Q: The target is ribonuclease H from Eubacteriales.

Target sequence: MAQNIIFDRSISVECKIYVDGSYNSKTNIFSYGMVIIRNGQEITSNRSFFEPEMAQMRNVAGEIMGATAAMEYCLENNISECFLFYDYEGIEKWPLREWKANRIGTKNYVDFYDSIKDKVKIKFIHVKGHSGDKYNEMADRLAKAAAGI

Starting minibinder: SAVEELLAVAQRVERELRRDRGRFPPEDFELLIARTKVVIRNLKRLRAAGEELARSDASDEVRAHARRQARLQLRDARKVLRAVREELRKARQ

In silico complex, binder last:
Amino acid sequence: MAQNIIFDRSISVECKIYVDGSYNSKTNIFSYGMVIIRNGQEITSNRSFFEPEMAQMRNVAGEIMGATAAMEYCLENNISECFLFYDYEGIEKWPLREWKANRIGTKNYVDFYDSIKDKVKIKFIHVKGHSGDKYNEMADRLAKAAAGI
Amino acid sequence: SAVEELLAVAQRVERELRRDRGRFPPEDFELLIARTKVVIRNLKRLRAAGEELARSDASDEVRAHARRQARLQLRDARKVLRAVREELRKARQ
């Protein structure tokens, strides 16, 4: 496979971020989990939200917020390229205009992506939910914890 | 600290909900108490994460991320608690 010829460049440039969303139907709280793999480090975080209009999208609302948080992380840390791992197709299709963003939550997501796309190259990587991917499962557990599940 | 203060507020809100349980339809009470318990649980995790970070030699990048996350999570918790307190106020009228 790849030799160590890209060894030092990948340390400072390569960034992998896994996001997943969750929704607690008993509380209408939605959430994200996020796992950042960068410079040999594994950084985790999660958040929960109470926003009734956006909660209509259930766990997709959480995944939108997670993808946004991943892009914010890249911007704040001067990361010029990120592999963003996600489950819901809209995370890629909305910003790339394959799907029309008709809700305030998806419009805000697309607007944010447009505002940063020239500074941070986002490589969208679709991950099938519970395909056995360690970091996708970790992001899922973080999202569920934040939502109280 | 701000986390400790907000945790105390959340725990007080939970006690008030339980005290005034009879003022709510059962479904409404269960919703409000569940939301409050999620806030309490998340604030306890935030406190624990802060304590662990304080003992660590984490990088400036990790610390800056944690500080931003803490500010956002406190704001998120305040929003939920404000909504729950408003329902308590309405139920007491």
């Amino acid at each position: 496979m790849a030799q160590n010829i890209i060894f030092d460049r990948s340390i400072s440039v390569e960034c992998k971020i896994y996001v997943d969303g969750s929704y607690n139907s008993k509380t209408n709280i939605f959430s994200y989990g996020m796992v950042i793999i960068r410079n040999g480090q594994e950084i985790t975080s999660n958040r929960s939200f109470f926003e009734p209009e956006m909660a209509q999208m259930r766990n997709v609302a959480g995944e939108i917020m997670g993808a946004t948080a991943a892009m914010e992380y890249c911007l704040e840390n001067n990361i010029s390229e990120c592999f963003l791992f996600y489950d819901y197709e809209g995370i890629e299709k909305w910003p790339l205009r394959e799907w029309k963003a008709n809700r305030i939550g998806t419009k805000n997501y697309v607007d944010f992506y447009d505002s940063i796309k020239d500074k941070v190259k986002i490589k969208f990587i679709h991950v099938k939910g519970h395909s056995g991917d360690k970091y996708n499962e970790m992001a899922d557990r973080l999202a569920k914890a934040a939502a109280g599940i | 600290s701000a986390v400790e203060e907000l945790l105390a507020v959340a725990q007080r809100v939970e006690r008030e909900l339980r005290r005034d349980r009879g003022r709510f339809p059962p479904e409404d009470f269960e919703l409000l108490i569940a939301r409050t318990k999620v806030v309490i649980r998340n604030l306890k995790r935030l406190r624990a994460a802060g304590e662990e970070l304080a003992r660590s030699d984490a990088s400036d990048e990790v610390r800056a991320h944690a500080r931003r996350q803490a500010r956002l999570q406190l704001r998120d918790a305040r929003k939920v608690l404000r909504a729950v307190r408003e329902e308590l106020r309405k139920a007491r009228q």

A: The structures and binding effects that follow, however plausible, are computed rather than measured.

Q: With the starting binder as the baseline, what do R35I and A49T do?

A: Predicted affinity stays about the same. On binder helix 2, I35 still lies against target T27 and F50 but lacks arginine's hydrogen bond to the T27 backbone, suggesting that bond is dispensable. Binder position 49 makes no lasting contact either way.

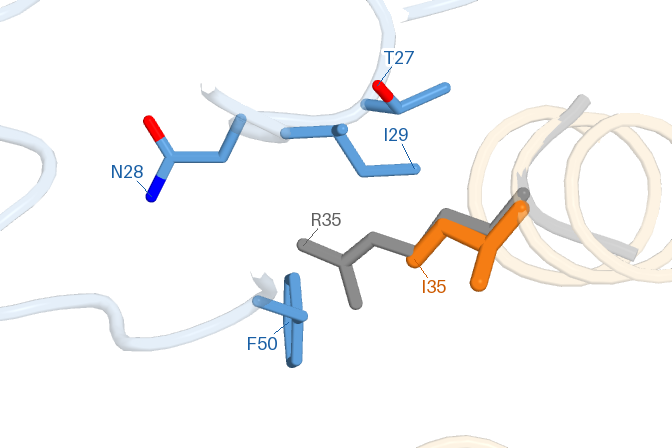
R35I beside target T27, I29 and F50, with the old side chain gray, the new one orange and target residues blue. Only one of the repeated predictions is pictured each time, with dashes for its possible hydrogen bonds; the text follows the consensus of the predictions, so the two can differ.

Q: What about Q11R with V80A?

A: There is little change in predicted affinity. On binder helix 3, A80 rests against target F50, which valine only grazes. Position 11, on binder helix 1, stays out of the interface.

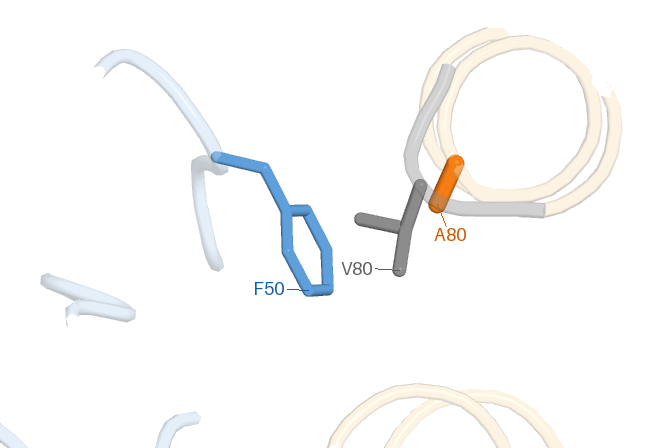
V80A beside target F50.

Q: And R45K with L72F?

A: Predicted affinity holds roughly level. Lysine at binder position 45 loses arginine's hydrogen bond to the target A145 backbone, while phenylalanine at 72 leans on target R47 just as leucine does.

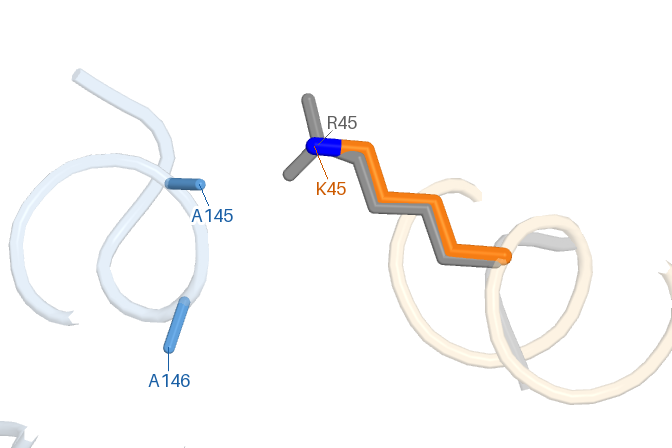
R45K near target A145 and A146.

Q: How does a variant with N42S and Q69W fare?

A: Predicted affinity decreases sharply, and no reliable bound arrangement emerges. In the baseline, binder N42 hydrogen-bonds to target S48 and the A146 backbone, and binder Q69 sits against target S45. Serine may be too short to make both bonds, or tryptophan too bulky for its site.

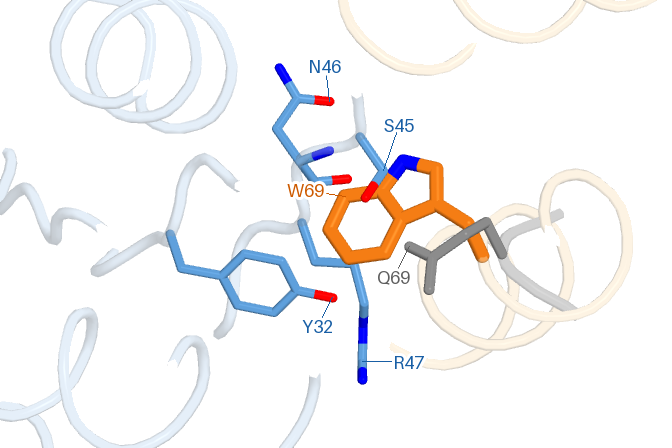
Q69W near target Y32, S45, N46 and R47, with the variant laid onto the baseline's pose.

Q: What happens with H65F and L72H?

A: They bring a large decrease in predicted affinity. On binder helix 3, F65 adds contacts with target M34, I36 and I43 but cannot keep histidine's hydrogen bond to target S45. Binder E61 also stops nestling against target Y73 and N77, while binder H72 still meets target R47. Extra hydrophobic contact may not repay the lost bond, though neither change is tested alone.

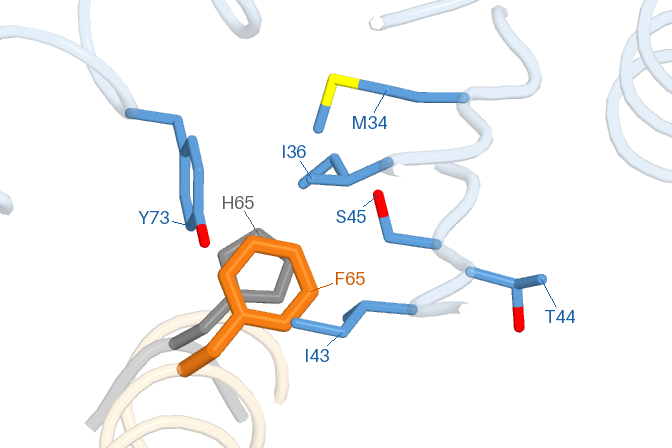
H65F among target M34, I36, I43, S45 and Y73.

Q: What comes of N42K, Q73K and R85Q?

A: Predicted affinity decreases steeply. Binder K42 keeps the hydrogen bond to target S48 but loses its hold on target A146. Binder K73 adds a bond to target N46, and binder position 85 stays uninvolved. Losing asparagine's compact bridge between two parts of the target is a plausible cause.

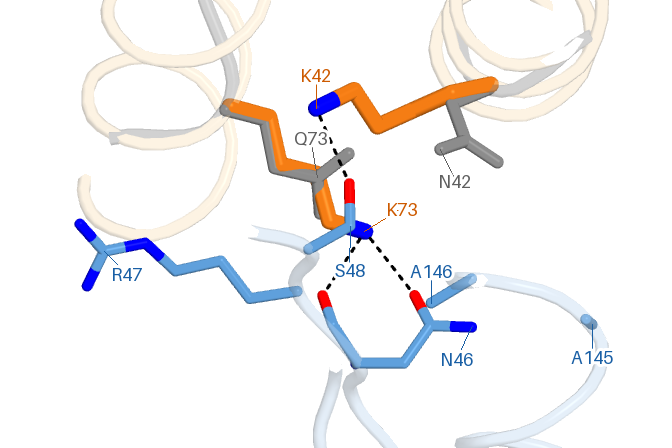
N42K and Q73K near target N46, S48 and A146.

Q: And A34M together with L72F?

A: This variant leaves predicted affinity essentially unchanged. Binder M34 reaches target K26, and binder F72 again lies on target R47. Meanwhile, binder V38 and N42 lose close packing with target A147 and A146, perhaps offsetting the new contact.

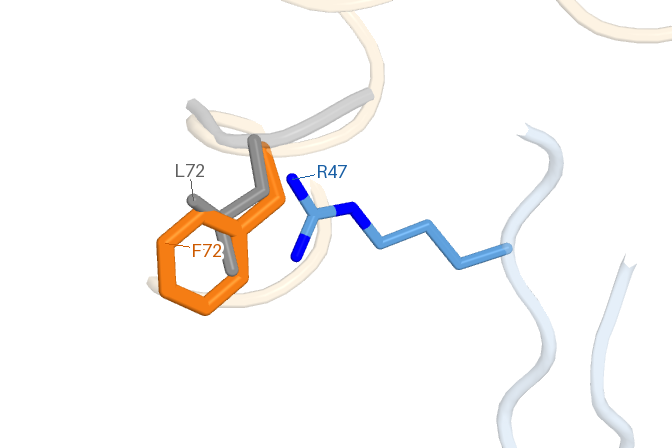
L72F beside target R47.

Q: What do R35A, N42T and K79R do?

A: The decrease in predicted affinity is large, and the binder cannot be placed with confidence. Alanine removes most of the side chain that meets target T27 and F50, and threonine may not span target S48 and A146 as asparagine does. Binder K79 only brushes target E51 in the baseline. The three effects cannot be separated.

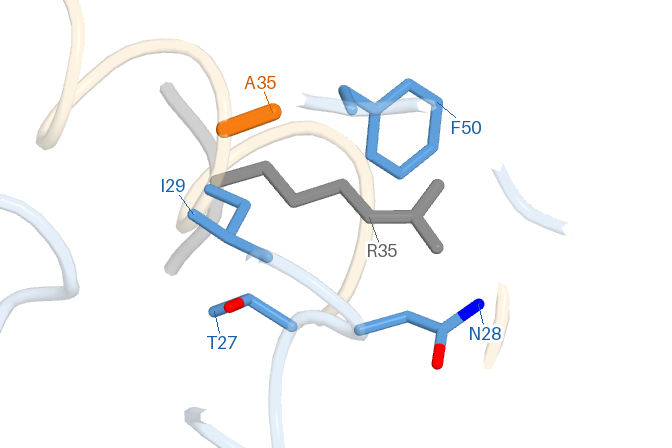
R35A near target T27, I29 and F50.

Q: How about L32Q with E61A?

A: Predicted affinity decreases. On binder helix 3, E61 forms a salt bridge with target R38 and a hydrogen bond with target Y73, and alanine can make neither. That loss is the likelier cause, since binder position 32 has no steady contact, although binder R35 also loses its bond to target T27.

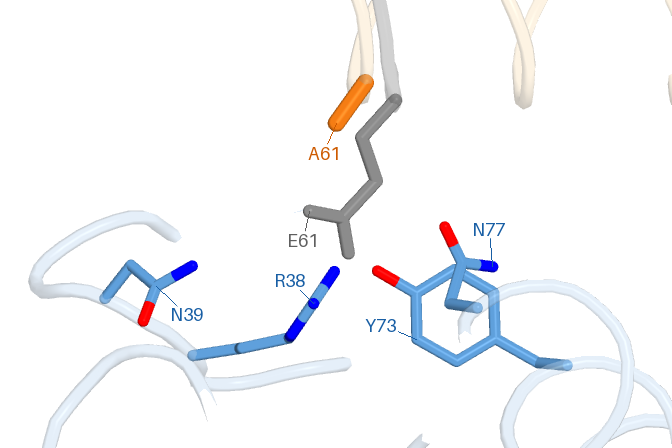
E61A near target R38, Y73 and N77.

Q: What follows from T36V, R41Q and H65Q?

A: Predicted affinity decreases markedly. Binder Q65 touches target I43 and Y73 but makes no hydrogen bond to target S45, so polarity alone may not replace histidine's geometry. Binder position 41 remains at the fringe and 36 outside the interface, while binder V38 loses contact with target A147 and G148.

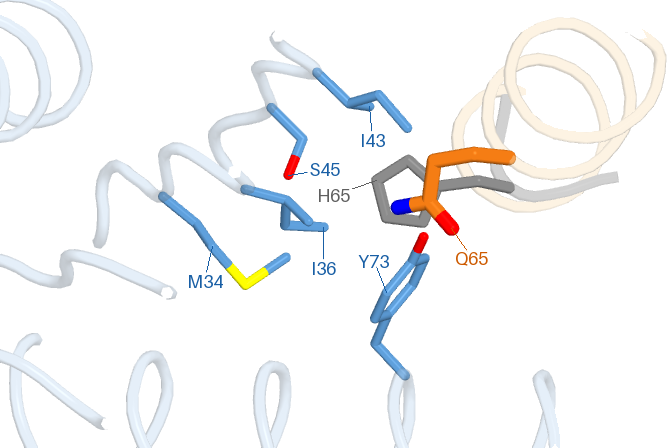
H65Q among target I43, S45 and Y73.

Q: And the combination of L31Y, R41V and R68H?

A: It greatly decreases predicted affinity and leaves the bound position uncertain. In the baseline, binder R68 forms salt bridges with target E72 and E76, which a shorter, mostly neutral histidine would probably lose. The changes at binder L31, beside target T27, and binder R41, near target G148, may also contribute.

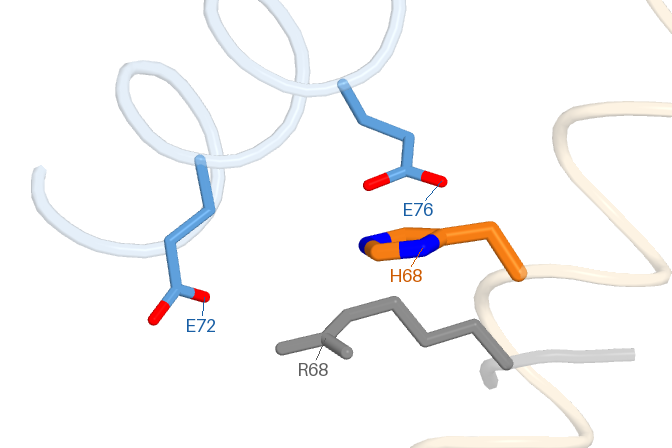
R68H near target E72 and E76.

Q: What about L31K with A34G?

A: Predicted affinity increases greatly, and this variant becomes the baseline. The contacts do not readily explain it. On binder helix 2, leucine rests on target T27, whereas lysine only skims target K26 and T27, and position 34 hardly touches T27 before or after. Binder K79 gains a salt bridge with target E51, but that also appears in variants that fare poorly.

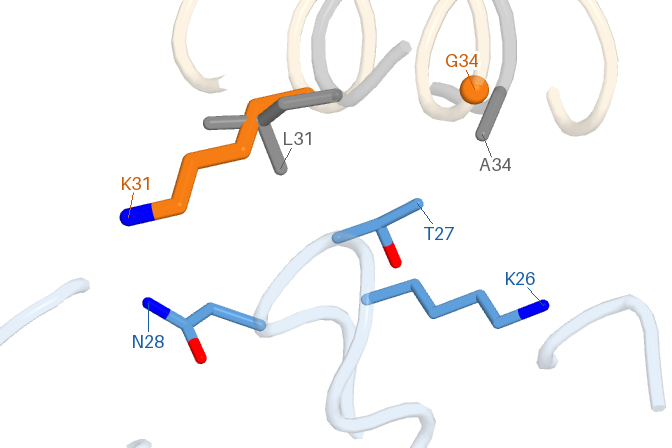
L31K and A34G beside target K26, T27 and N28.

Q: How do S59F, E61R and H65Y affect that baseline?

A: Predicted affinity decreases sharply, with no dependable model of the complex. The replaced binder residues hydrogen-bond to target Q41, Y73 and S45, respectively. Arginine at 61 would also face target R38 with a like charge in place of a salt bridge, and the larger aromatic side chains may crowd the site.

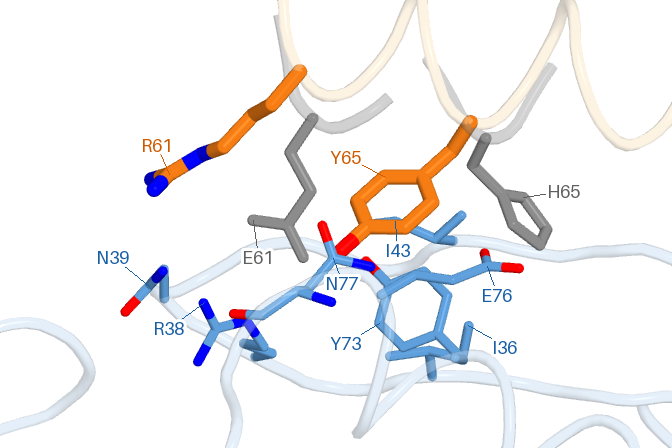
E61R and H65Y near target R38, I43 and Y73, with the variant laid onto the baseline's pose.

Q: What happens with R35I, V62A and R75A?

A: Predicted affinity increases, so all three changes join the baseline. Binder I35 keeps contact with target T27, I29 and F50, and binder A62 still meets target I43. Binder V38 and N42 also regain packing with target G148 and A146. R75A removes a positive charge close to target R47. Relief of that repulsion is a reasonable guess, since the earlier variant containing R35I is neutral, but no variant isolates it.

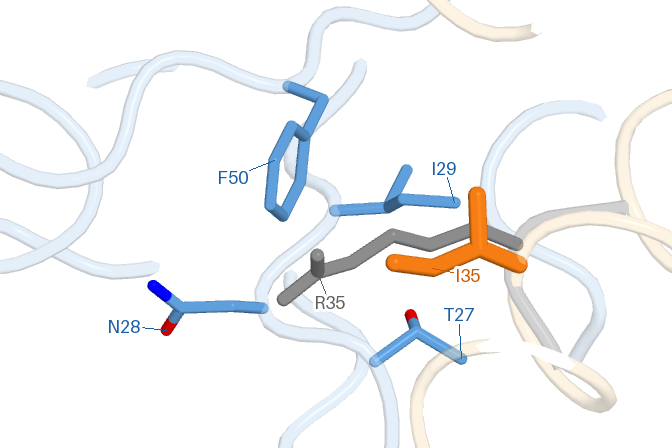
R35I beside target T27, I29 and F50.

Q: And K31Q, R41F and V80L?

A: There is a large decrease in predicted affinity. Binder Q31 gains a hydrogen bond to the target T27 backbone, and binder L80 settles against target F50. However, binder positions 38 and 41 both lose contact with target G148, which may outweigh those gains.

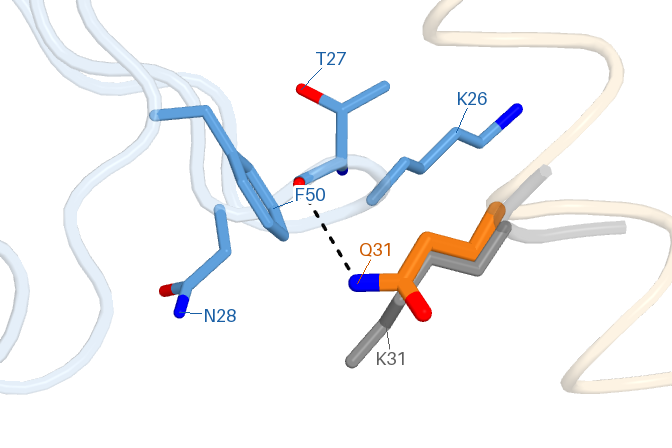
K31Q near target K26, T27, N28 and F50.

Q: Which design comes out best overall?

A: The one carrying L31K, A34G, R35I, V62A and R75A. Its predicted affinity is far above the starting binder's, and its interface is modelled with confidence.

Final sequence: SAVEELLAVAQRVERELRRDRGRFPPEDFEKLIGITKVVIRNLKRLRAAGEELARSDASDEARAHARRQARLQLADARKVLRAVREELRKARQ

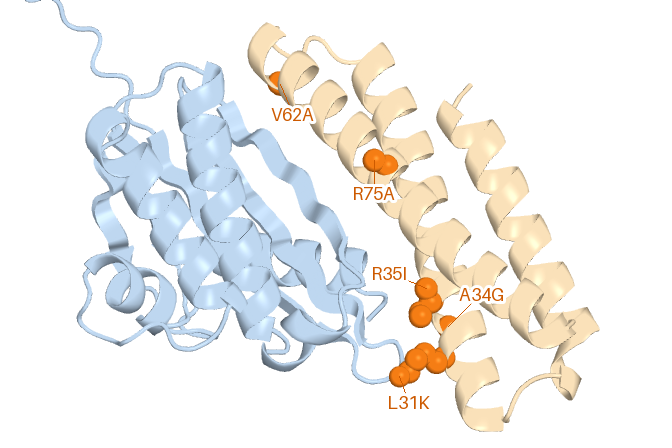
The final complex, with the target pale blue, the binder pale orange and side chains that differ from the start as orange spheres.

Q: What does this target want from a binder?

A: The predictions favor well-placed polar side chains along two helices. On binder helix 2, that means asparagine at 42 bridging target S48 and A146, supported by nonpolar I35 and V38 around target I29, and by R41 against target G148. Lysine at 31 and glycine at 34 are favored as a pair, for unclear reasons.

On binder helix 3, they favor histidine at 65 bonding to target S45, along with complementary charges: binder E61 opposite target R38, binder R68 opposite target E76, and binder D76 opposite target R47. Small, neutral alanine suits binder positions 62 and 75, while 72 accepts leucine or phenylalanine.

Although grouped changes leave individual effects uncertain, the predictions argue against replacing binder N42, E61 or H65, placing positive charge beside target R38 or R47, or trading the hydrogen bond to target S45 for hydrophobic bulk.